User: The site on this target sets exposed aromatic and oily side chains close to several acids. How can a small helical protein cover the grease without leaving the charges unanswered? The target is the ribosome maturation factor RimM from an Ignavibacteriota bacterium, perhaps only one domain of it.

Target sequence: MSLRYIGTILRTHGTDGSVFVSEAPPTLSLPPGATIHIGFSGQFAKPYKLASLRPAQRGVLMSFAGITTPESAAALREEGVFVEDALLRSGNSDEFTIGEILDCVVIEQSTGKHIGTITDVWIMPTNDVWVLTTPQGDIPLPVIDDVIKLVDIPHKSIEIELIAGLLELAQGGKDVPDEN
Starting binder, 75 residues: SERLRRAVHRARSAMRSQGFSDRTIQSRIELALVLAEWAVRRGIDPEDVPLPADFSPAERELFRAAVDEYLAALQ

Co-folded model of the target and the binder:
Amino acid sequence: MSLRYIGTILRTHGTDGSVFVSEAPPTLSLPPGATIHIGFSGQFAKPYKLASLRPAQRGVLMSFAGITTPESAAALREEGVFVEDALLRSGNSDEFTIGEILDCVVIEQSTGKHIGTITDVWIMPTNDVWVLTTPQGDIPLPVIDDVIKLVDIPHKSIEIELIAGLLELAQGGKDVPDEN
Amino acid sequence: SERLRRAVHRARSAMRSQGFSDRTIQSRIELALVLAEWAVRRGIDPEDVPLPADFSPAERELFRAAVDEYLAALQ
Repeated sequence: MSLRYIGTILRTHGTDGSVFVSEAPPTLSLPPGATIHIGFSGQFAKPYKLASLRPAQRGVLMSFAGITTPESAAALREEGVFVEDALLRSGNSDEFTIGEILDCVVIEQSTGKHIGTITDVWIMPTNDVWVLTTPQGDIPLPVIDDVIKLVDIPHKSIEIELIAGLLELAQGGKDVPDEN
Repeated sequence: SERLRRAVHRARSAMRSQGFSDRTIQSRIELALVLAEWAVRRGIDPEDVPLPADFSPAERELFRAAVDEYLAALQ
């Protein structure tokens, strides 16, 4: 299932089992009775049925079927909140499809060096991972601005900035002296 | 598993004390787990997995606990 992280349960709210979900968009809209997955990661999350959803400052308030007291809600504290990606549909055009990313040539931005090609895409509840295949092996690239610098779909090319561990793998790993 | 859950809790606490946002904390947890799963499925030595250089000891322990979890699941 394609789950999306929407926030973290920081604390209980009131006496009816409601919880505050930090960082969730205050404009979040979900159908009544939607399935909400709660756990420390998307893979290990368990399903709950949404009973109520209200906006709050810097997040939302949620309650769940069967979780109606502060004591039962307290067990959910610190857990991540995930929903199926389909429930979050806005048609947002800023995301790339898997087909657009596969087979892109990857270039290290500072040197212009051709590093390899994207051969897999891992859909994640948070930041996706694009797997770069090089002659020395596969390098999972987290899709974050610090790593992915430019995506040029018409030319099937991606520019990246290699971080220390990733640079070592791209250069054959074991021979790079790291004085600093 | 209880071991994995405890490792996640410790890593979350460490990252929170470093001032990371909840989204960043979750992203780093998810990354550690998927890299562990990938390493186990590919037969990659955990010592050779390219973890972010700034992972703390608690985050590295989370990765190792996840490797053990995924290895046990193969049995």

Model: The starting binder lays nonpolar side chains over the target's F40, F44, W122 and P140, and sets basic ones facing its acids E78, E79 and D138. No measured affinities stand behind what follows: the structures and the binding outcomes are all computed predictions. The start is the first incumbent, and a trial's mutations carry forward only if that trial is predicted to bind better.

User: Trial 1 combines V8->F, R23->Y, E30->M and P50->S. Is the set predicted to improve, impair or maintain binding?

Model: Likely impairs, and by a wide margin. In the incumbent, V8 on helix 1 touches target F40, and R23 on helix 2 lies on Y5. E30, also on helix 2, touches S41 and P125 and hydrogen-bonds to the backbone of G42, while loop residue P50 meets P140 and L169. The model no longer places the variant with confidence. One plausible cost is E30's hydrogen bond, which methionine's side chain cannot make.

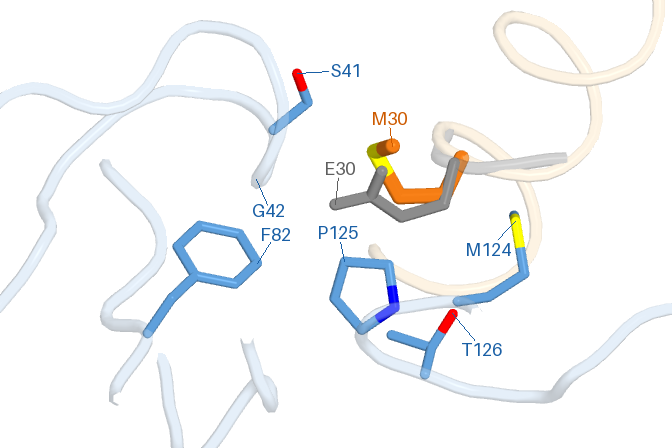
Binder E30->M, old side chain gray and new one orange, laid onto the earlier pose near target residues S41, G42 and P125 in blue. Here and below, any dashes link polar atoms that lie close in one sampled model; only those that persist from model to model count as bonds in the text.

User: Trial 2 is L4->Y, R16->A, S21->H and Y70->K. Does it reduce the binder's predicted affinity for the target?

Model: Yes, the prediction is a large reduction. On helix 1, L4 covers F40 and F44 and R16 forms a salt bridge with E78. S21, in a loop, is only near E23, and Y70 on helix 3 lies against Q43 and hydrogen-bonds to it. No reliable pose emerges for the variant. Alanine has no charge to offer E78, which may be part of the loss.

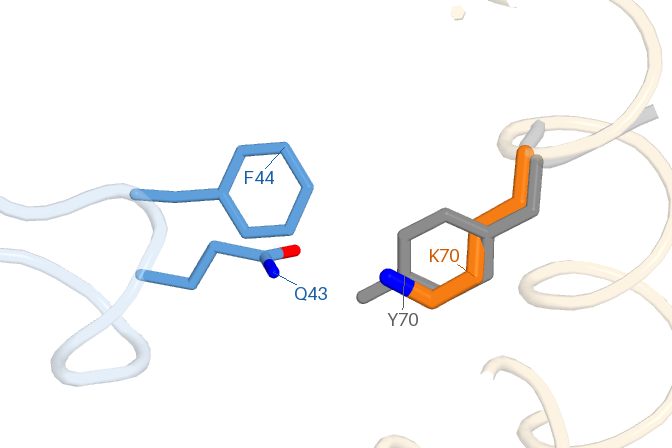
Binder Y70->K laid onto the earlier pose, with target residues Q43 and F44.

User: Trial 3 takes R5->K, D22->F, L35->W and W38->I. Is its predicted binding weaker than the incumbent's?

Model: Yes, the model predicts much weaker binding. R5 on helix 1 touches F40 and pairs with E79. D22, at the start of helix 2, hydrogen-bonds to S22 and, through its own backbone, to Y5 and E23. Further along that helix, L35 lies on P140 and W38 spans W122 and P140. The variant's placement is uncertain. Phenylalanine cannot replace the side-chain hydrogen bond to S22, though the other three changes could matter as much.

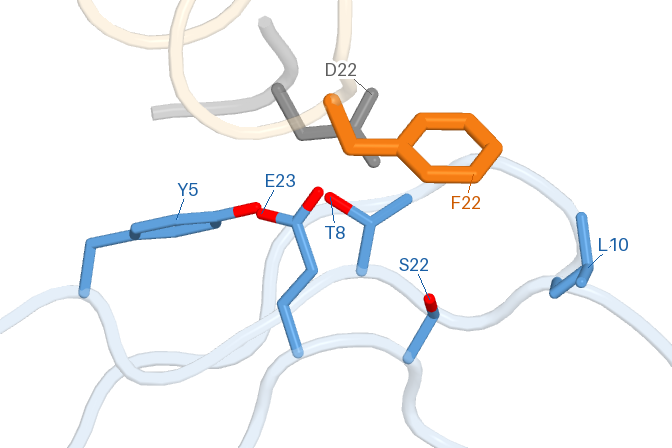
Binder D22->F near target residues Y5, S22 and E23.

User: Trial 4 pairs D22->E with E37->R. Improved, impaired or maintained, by prediction?

Model: Likely impaired, again heavily. D22 keeps the contacts just described, despite sitting near the like-charged E23, and E37 on helix 2 hydrogen-bonds to target Q43. With both changed, the predicted pose is lost. Glutamate preserves the charge at 22 whereas arginine reverses it at 37, so the second swap is the more drastic, but the pair cannot show which one does the harm.

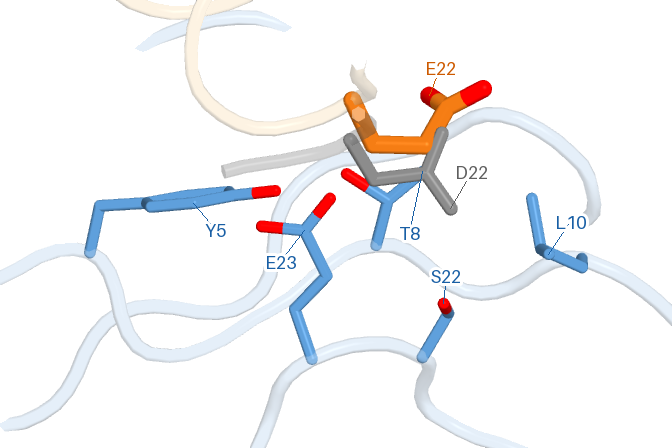
Binder D22->E near target residues Y5, T8, S22 and E23.

User: Trial 5 is R23->N with S27->Q, both on helix 2. Does it lower the predicted affinity?

Model: Yes, a large drop is predicted. R23 rests on Y5 and its backbone hydrogen-bonds to E23; S27 hydrogen-bonds to N127. Both replacements are polar, yet the model cannot settle the variant on the target. Asparagine is shorter than arginine and may cover Y5 less well, but the contacts do not prove it.

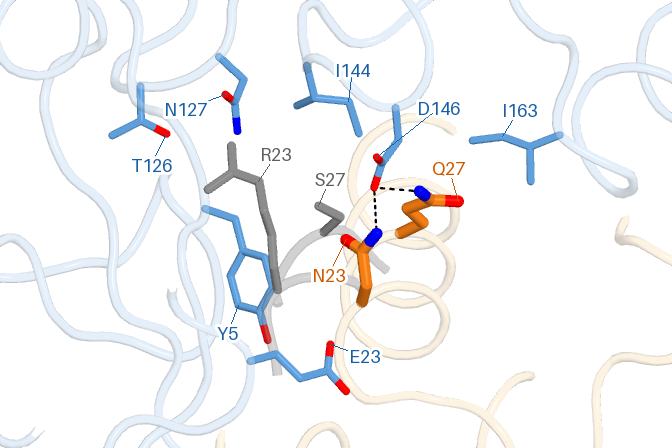
Binder R23->N and S27->Q near target residues Y5, E23, T126 and N127.

User: Trial 6 joins L33->F to E37->R. Would one expect it to bind less well than the incumbent?

Model: Yes, it is predicted to bind far less well. L33, midway along helix 2, covers F40, and E37 hydrogen-bonds to Q43 one turn later. The variant has no trustworthy pose. Phenylalanine is still nonpolar, so lost greasiness does not explain the result; its bulk, or the reversed charge at 37, might.

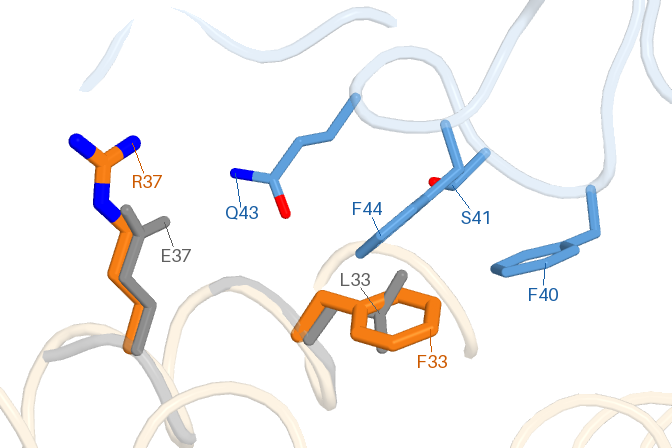
Binder L33->F and E37->R laid onto the earlier pose, with target residues F40, Q43 and F44.

User: Trial 7 puts D22->E together with W38->F. What is the likely effect?

Model: Likely impairs, strongly, although this variant does keep a modelled pose. E22 still touches T8 and hydrogen-bonds through its backbone to E23, but loses the hydrogen bonds to Y5 and S22. F38 still covers W122 and P140 and adds L169. Elsewhere, R12 drops its contact with E78 and L35 its contact with P140. Those scattered losses are consistent with the verdict, without assigning it to either mutation.

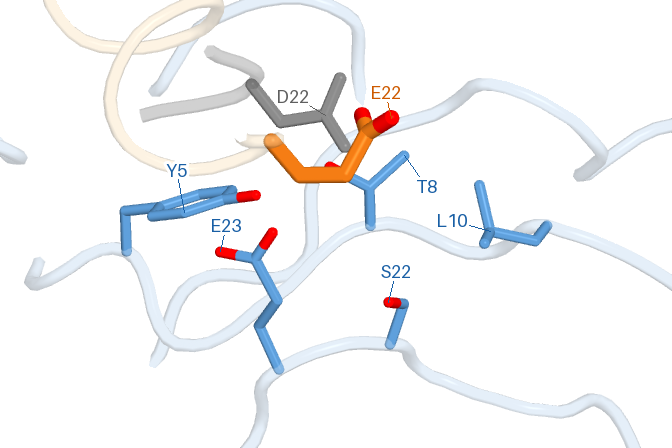
Binder D22->E near target residues Y5, T8, S22 and E23.

User: Trial 8 is E30->W and V34->D. Does that reduce the predicted affinity?

Model: Yes, sharply, by prediction. E30 holds the G42 backbone and touches S41 and P125, while V34, one turn on, covers W122 and M124. The complex is not confidently modelled once both change. Aspartate places a charge against two nonpolar side chains, a likely penalty, and tryptophan cannot carry E30's negative charge.

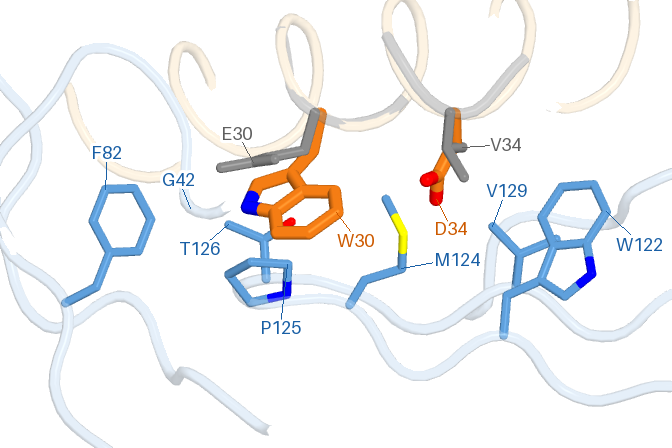
Binder E30->W and V34->D laid onto the earlier pose, with target residues G42, W122, M124 and P125.

User: Trial 9 tries R5->Y and E30->A. Would one anticipate a loss in predicted binding?

Model: Yes, a large predicted loss. R5 gives up the positive charge that pairs with E79, and E30 gives up the side chain that reaches G42's backbone. No dependable pose remains to show what the new residues do. Two polar links removed at once would fit the result.

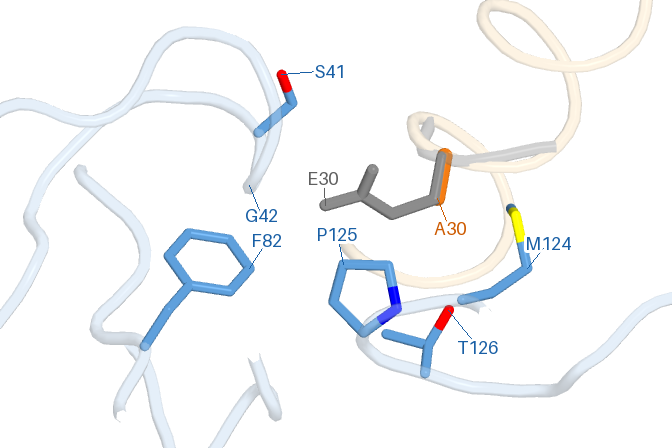
Binder E30->A laid onto the earlier pose, with target residues S41, G42 and P125.

User: Trial 10 is D22->R with Q26->N. Improve, impair or maintain, by prediction?

Model: Likely impair, by a large margin. Q26 on helix 2 touches Y5, F82 and T126 and hydrogen-bonds to the backbone of F40; asparagine is shorter and may not reach as far. R22 would bring a positive charge near E23, which sounds favorable, yet the variant has no confident placement. Simple charge matching does not account for this one.

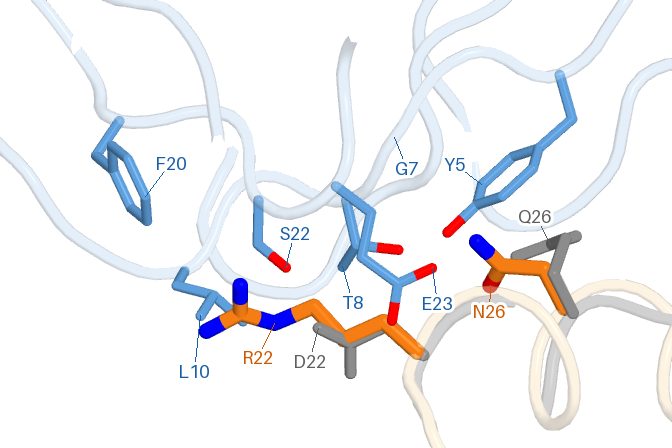
Binder D22->R and Q26->N laid onto the earlier pose, with target residues Y5, T8, S22 and E23.

User: Trial 11 has R5->E and L33->F. Does it cost predicted affinity?

Model: Yes, a great deal, according to the prediction. E5 hardly meets F40 and no longer pairs with E79, an acid it would now tend to repel. F33 actually gains contacts, reaching F40, S41 and F44. L35 picks up W122 and E69 picks up F44, but W38 loses P140. Extra aromatic contact evidently does not rescue the combination.

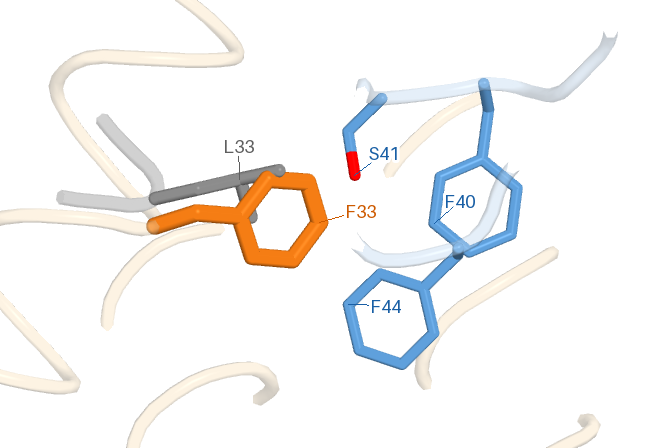
Binder L33->F near target residues F40, S41 and F44.

User: Trial 12 is D22->N, E30->Y, E37->D and E69->K. Would one expect it to bind less well than the incumbent?

Model: Yes, far less well, as modelled. D22, E30 and E37 all hydrogen-bond to the target, while E69 on helix 3 lies only at the edge of F44. The pose is not reproduced with confidence. E37->D keeps the charge on a shorter side chain, so even the mild change may matter, but four mutations together leave the cause open.

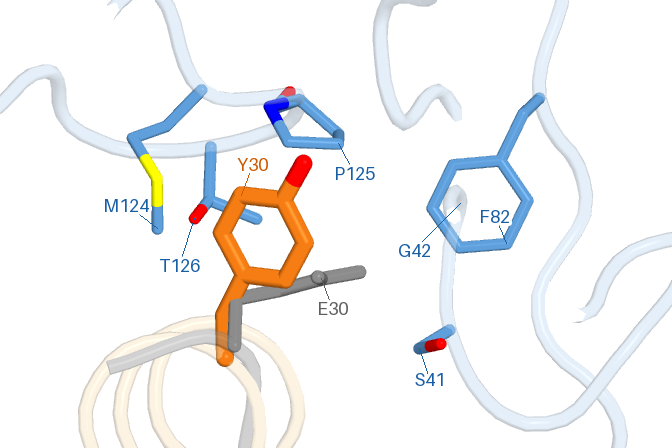
Binder E30->Y laid onto the earlier pose, with target residues S41, G42 and P125.

User: Trial 13 combines L33->V and Y70->F. What is the predicted effect on binding?

Model: Likely improves. V33 gives up its firm contact with F40 and only grazes S41, Q43 and F44. F70 gives up the hydrogen bond to Q43 and covers F44 instead, joined there by E69. Trading a polar contact for aromatic cover on F44 is a reasonable explanation, though the two mutations are not separated. V33 and F70 both enter the new incumbent.

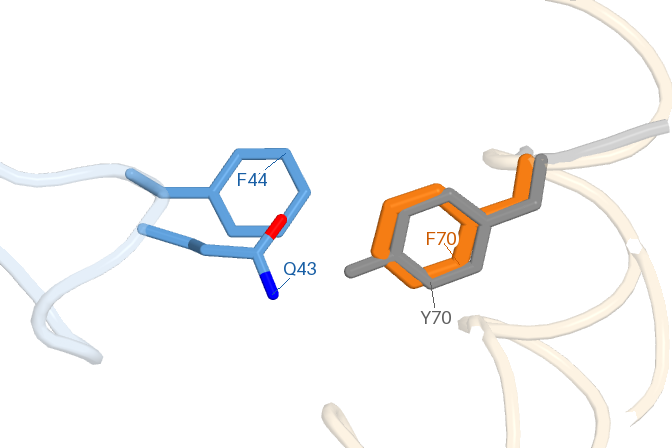
Binder Y70->F near target residues Q43 and F44.

User: Trial 14, on that incumbent, is R5->F, Q26->I, R42->E and F70->M. Does it reduce the predicted affinity?

Model: Yes, by a large predicted amount. F5 keeps F40 but not the salt bridge with E79. I26 keeps Y5 and F82 but not the hydrogen bond to F40's backbone. E42, near the end of helix 2, loses R42's salt bridge with D138, and M70 still touches F44. The pose shifts: R12 now pairs with E79 and I29 meets F40, while D22's backbone hydrogen bonds and R23's bond to Y5's backbone disappear. Lost polar links are the likeliest common thread.

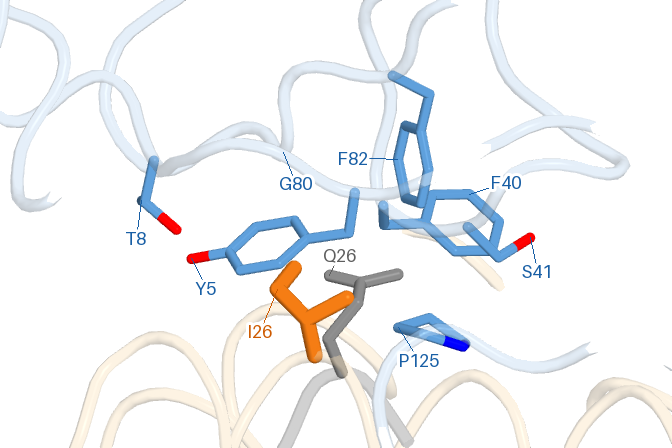
Binder Q26->I near target residues Y5, F40, F82 and P125.

User: Trial 15 is V8->L, S27->R, A53->N and E69->Q. Is it predicted to bind less well than the incumbent?

Model: Yes, much less well, by prediction. V8 touches F40, S27 touches T126 and hydrogen-bonds to N127, loop residue A53 skirts A164 and G165, and E69 lies on F44. The variant cannot be placed reliably. Arginine is far larger than serine and might crowd position 27, but nothing here isolates it.

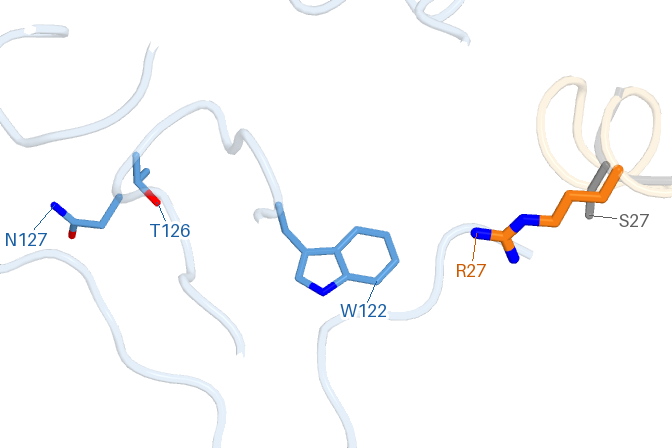
Binder S27->R near target residues W122, T126 and N127.

User: Trial 16 pairs D22->E with R23->F. Improve, impair or maintain, by prediction?

Model: Likely maintains; the two are predicted to be about equal, so the incumbent stands. E22 keeps the backbone hydrogen bonds to Y5 and E23 but loses T8 and S22. F23 covers Y5, T126 and N127, keeps its backbone bond to E23 and drops the side-chain bond to Y5's backbone. R12 also leaves E78. Added aromatic contact may offset the lost polar ones.

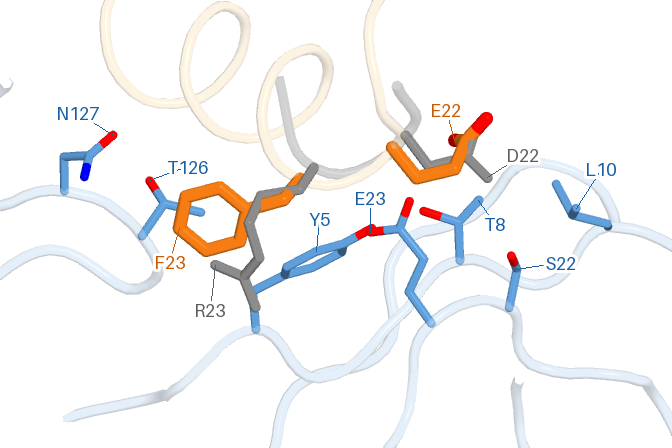
Binder D22->E and R23->F near target residues Y5, S22, E23 and T126.

User: Trial 17 is V8->A, S13->R, R23->F and E37->Q. Does it lower the predicted affinity?

Model: No, it is predicted to raise it. A8 still touches F40, Q37 still hydrogen-bonds to Q43, and R13 on helix 1 has no steady contact. F23 again spreads over Y5, T126 and N127. Nearby, H9 gains E78 and a hydrogen bond to E79, and R12 gains one to T8. A smaller residue at 8 may give helix 1 room for these, but that is only an inference. All four mutations carry forward.

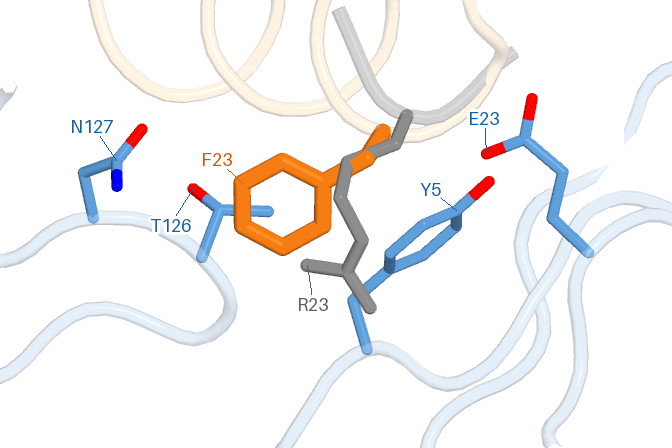
Binder R23->F near target residues Y5, E23, T126 and N127.

User: Trial 18 is I29->E with R42->E. Would one expect it to bind less well than this incumbent?

Model: Yes, far less well, by prediction. I29 on helix 2 lies at the edge of F40 and S41, and R42 pairs with D138. The variant lacks a confident pose. Glutamate at 42 would set like charges facing each other, a probable cause, with a new charge beside F40 perhaps adding to it.

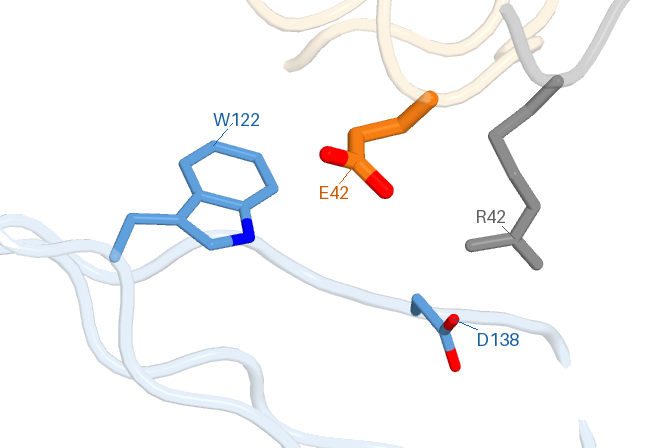
Binder R42->E laid onto the earlier pose, with target residues W122 and D138.

User: Which design comes out best overall?

Model: The one from trial 17, predicted to bind far better than the start. It carries V8->A, S13->R, R23->F, L33->V, E37->Q and Y70->F.

Final binder: SERLRRAAHRARRAMRSQGFSDFTIQSRIELAVVLAQWAVRRGIDPEDVPLPADFSPAERELFRAAVDEFLAALQ

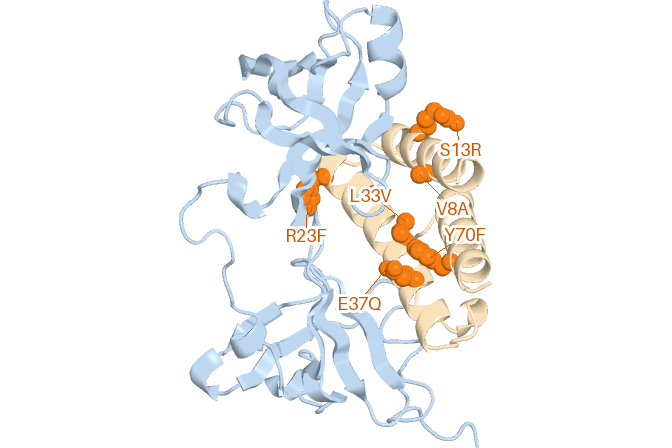
The whole final complex, target pale blue and binder pale orange, with the side chains that differ from the start as orange spheres.

User: So what does this target want from a binder?

Model: The predictions favor basic side chains facing its acids: R5 for E79, R16 for E78 and R42 for D138. Every trial that changes one of these is predicted far worse, though always alongside other mutations. They also favor nonpolar cover: L4 and F70 on F40 and F44, V34 and W38 on W122, L35 and W38 on P140, and F23 on Y5.

Between these, polar residues seem worth keeping. E30 serves G42's backbone, and M, W, A and Y there all appear in failing sets. Q26 serves F40's backbone, and S27 serves N127. D22 is best left alone: glutamate holds level in one pairing but fails in two others. At 37, Q keeps the bond to Q43, while R and D occur only in failing sets.

Near F40, modest size looks safer: A at 8 and V at 33 sit in the improved designs, whereas larger F or L at 8, and F at 33, do not. What to avoid, then, is reversing charge opposite an acid, burying charge against W122, or trading a hydrogen bond for bulk. Since most mutations were tried in company, these are leanings, not rules.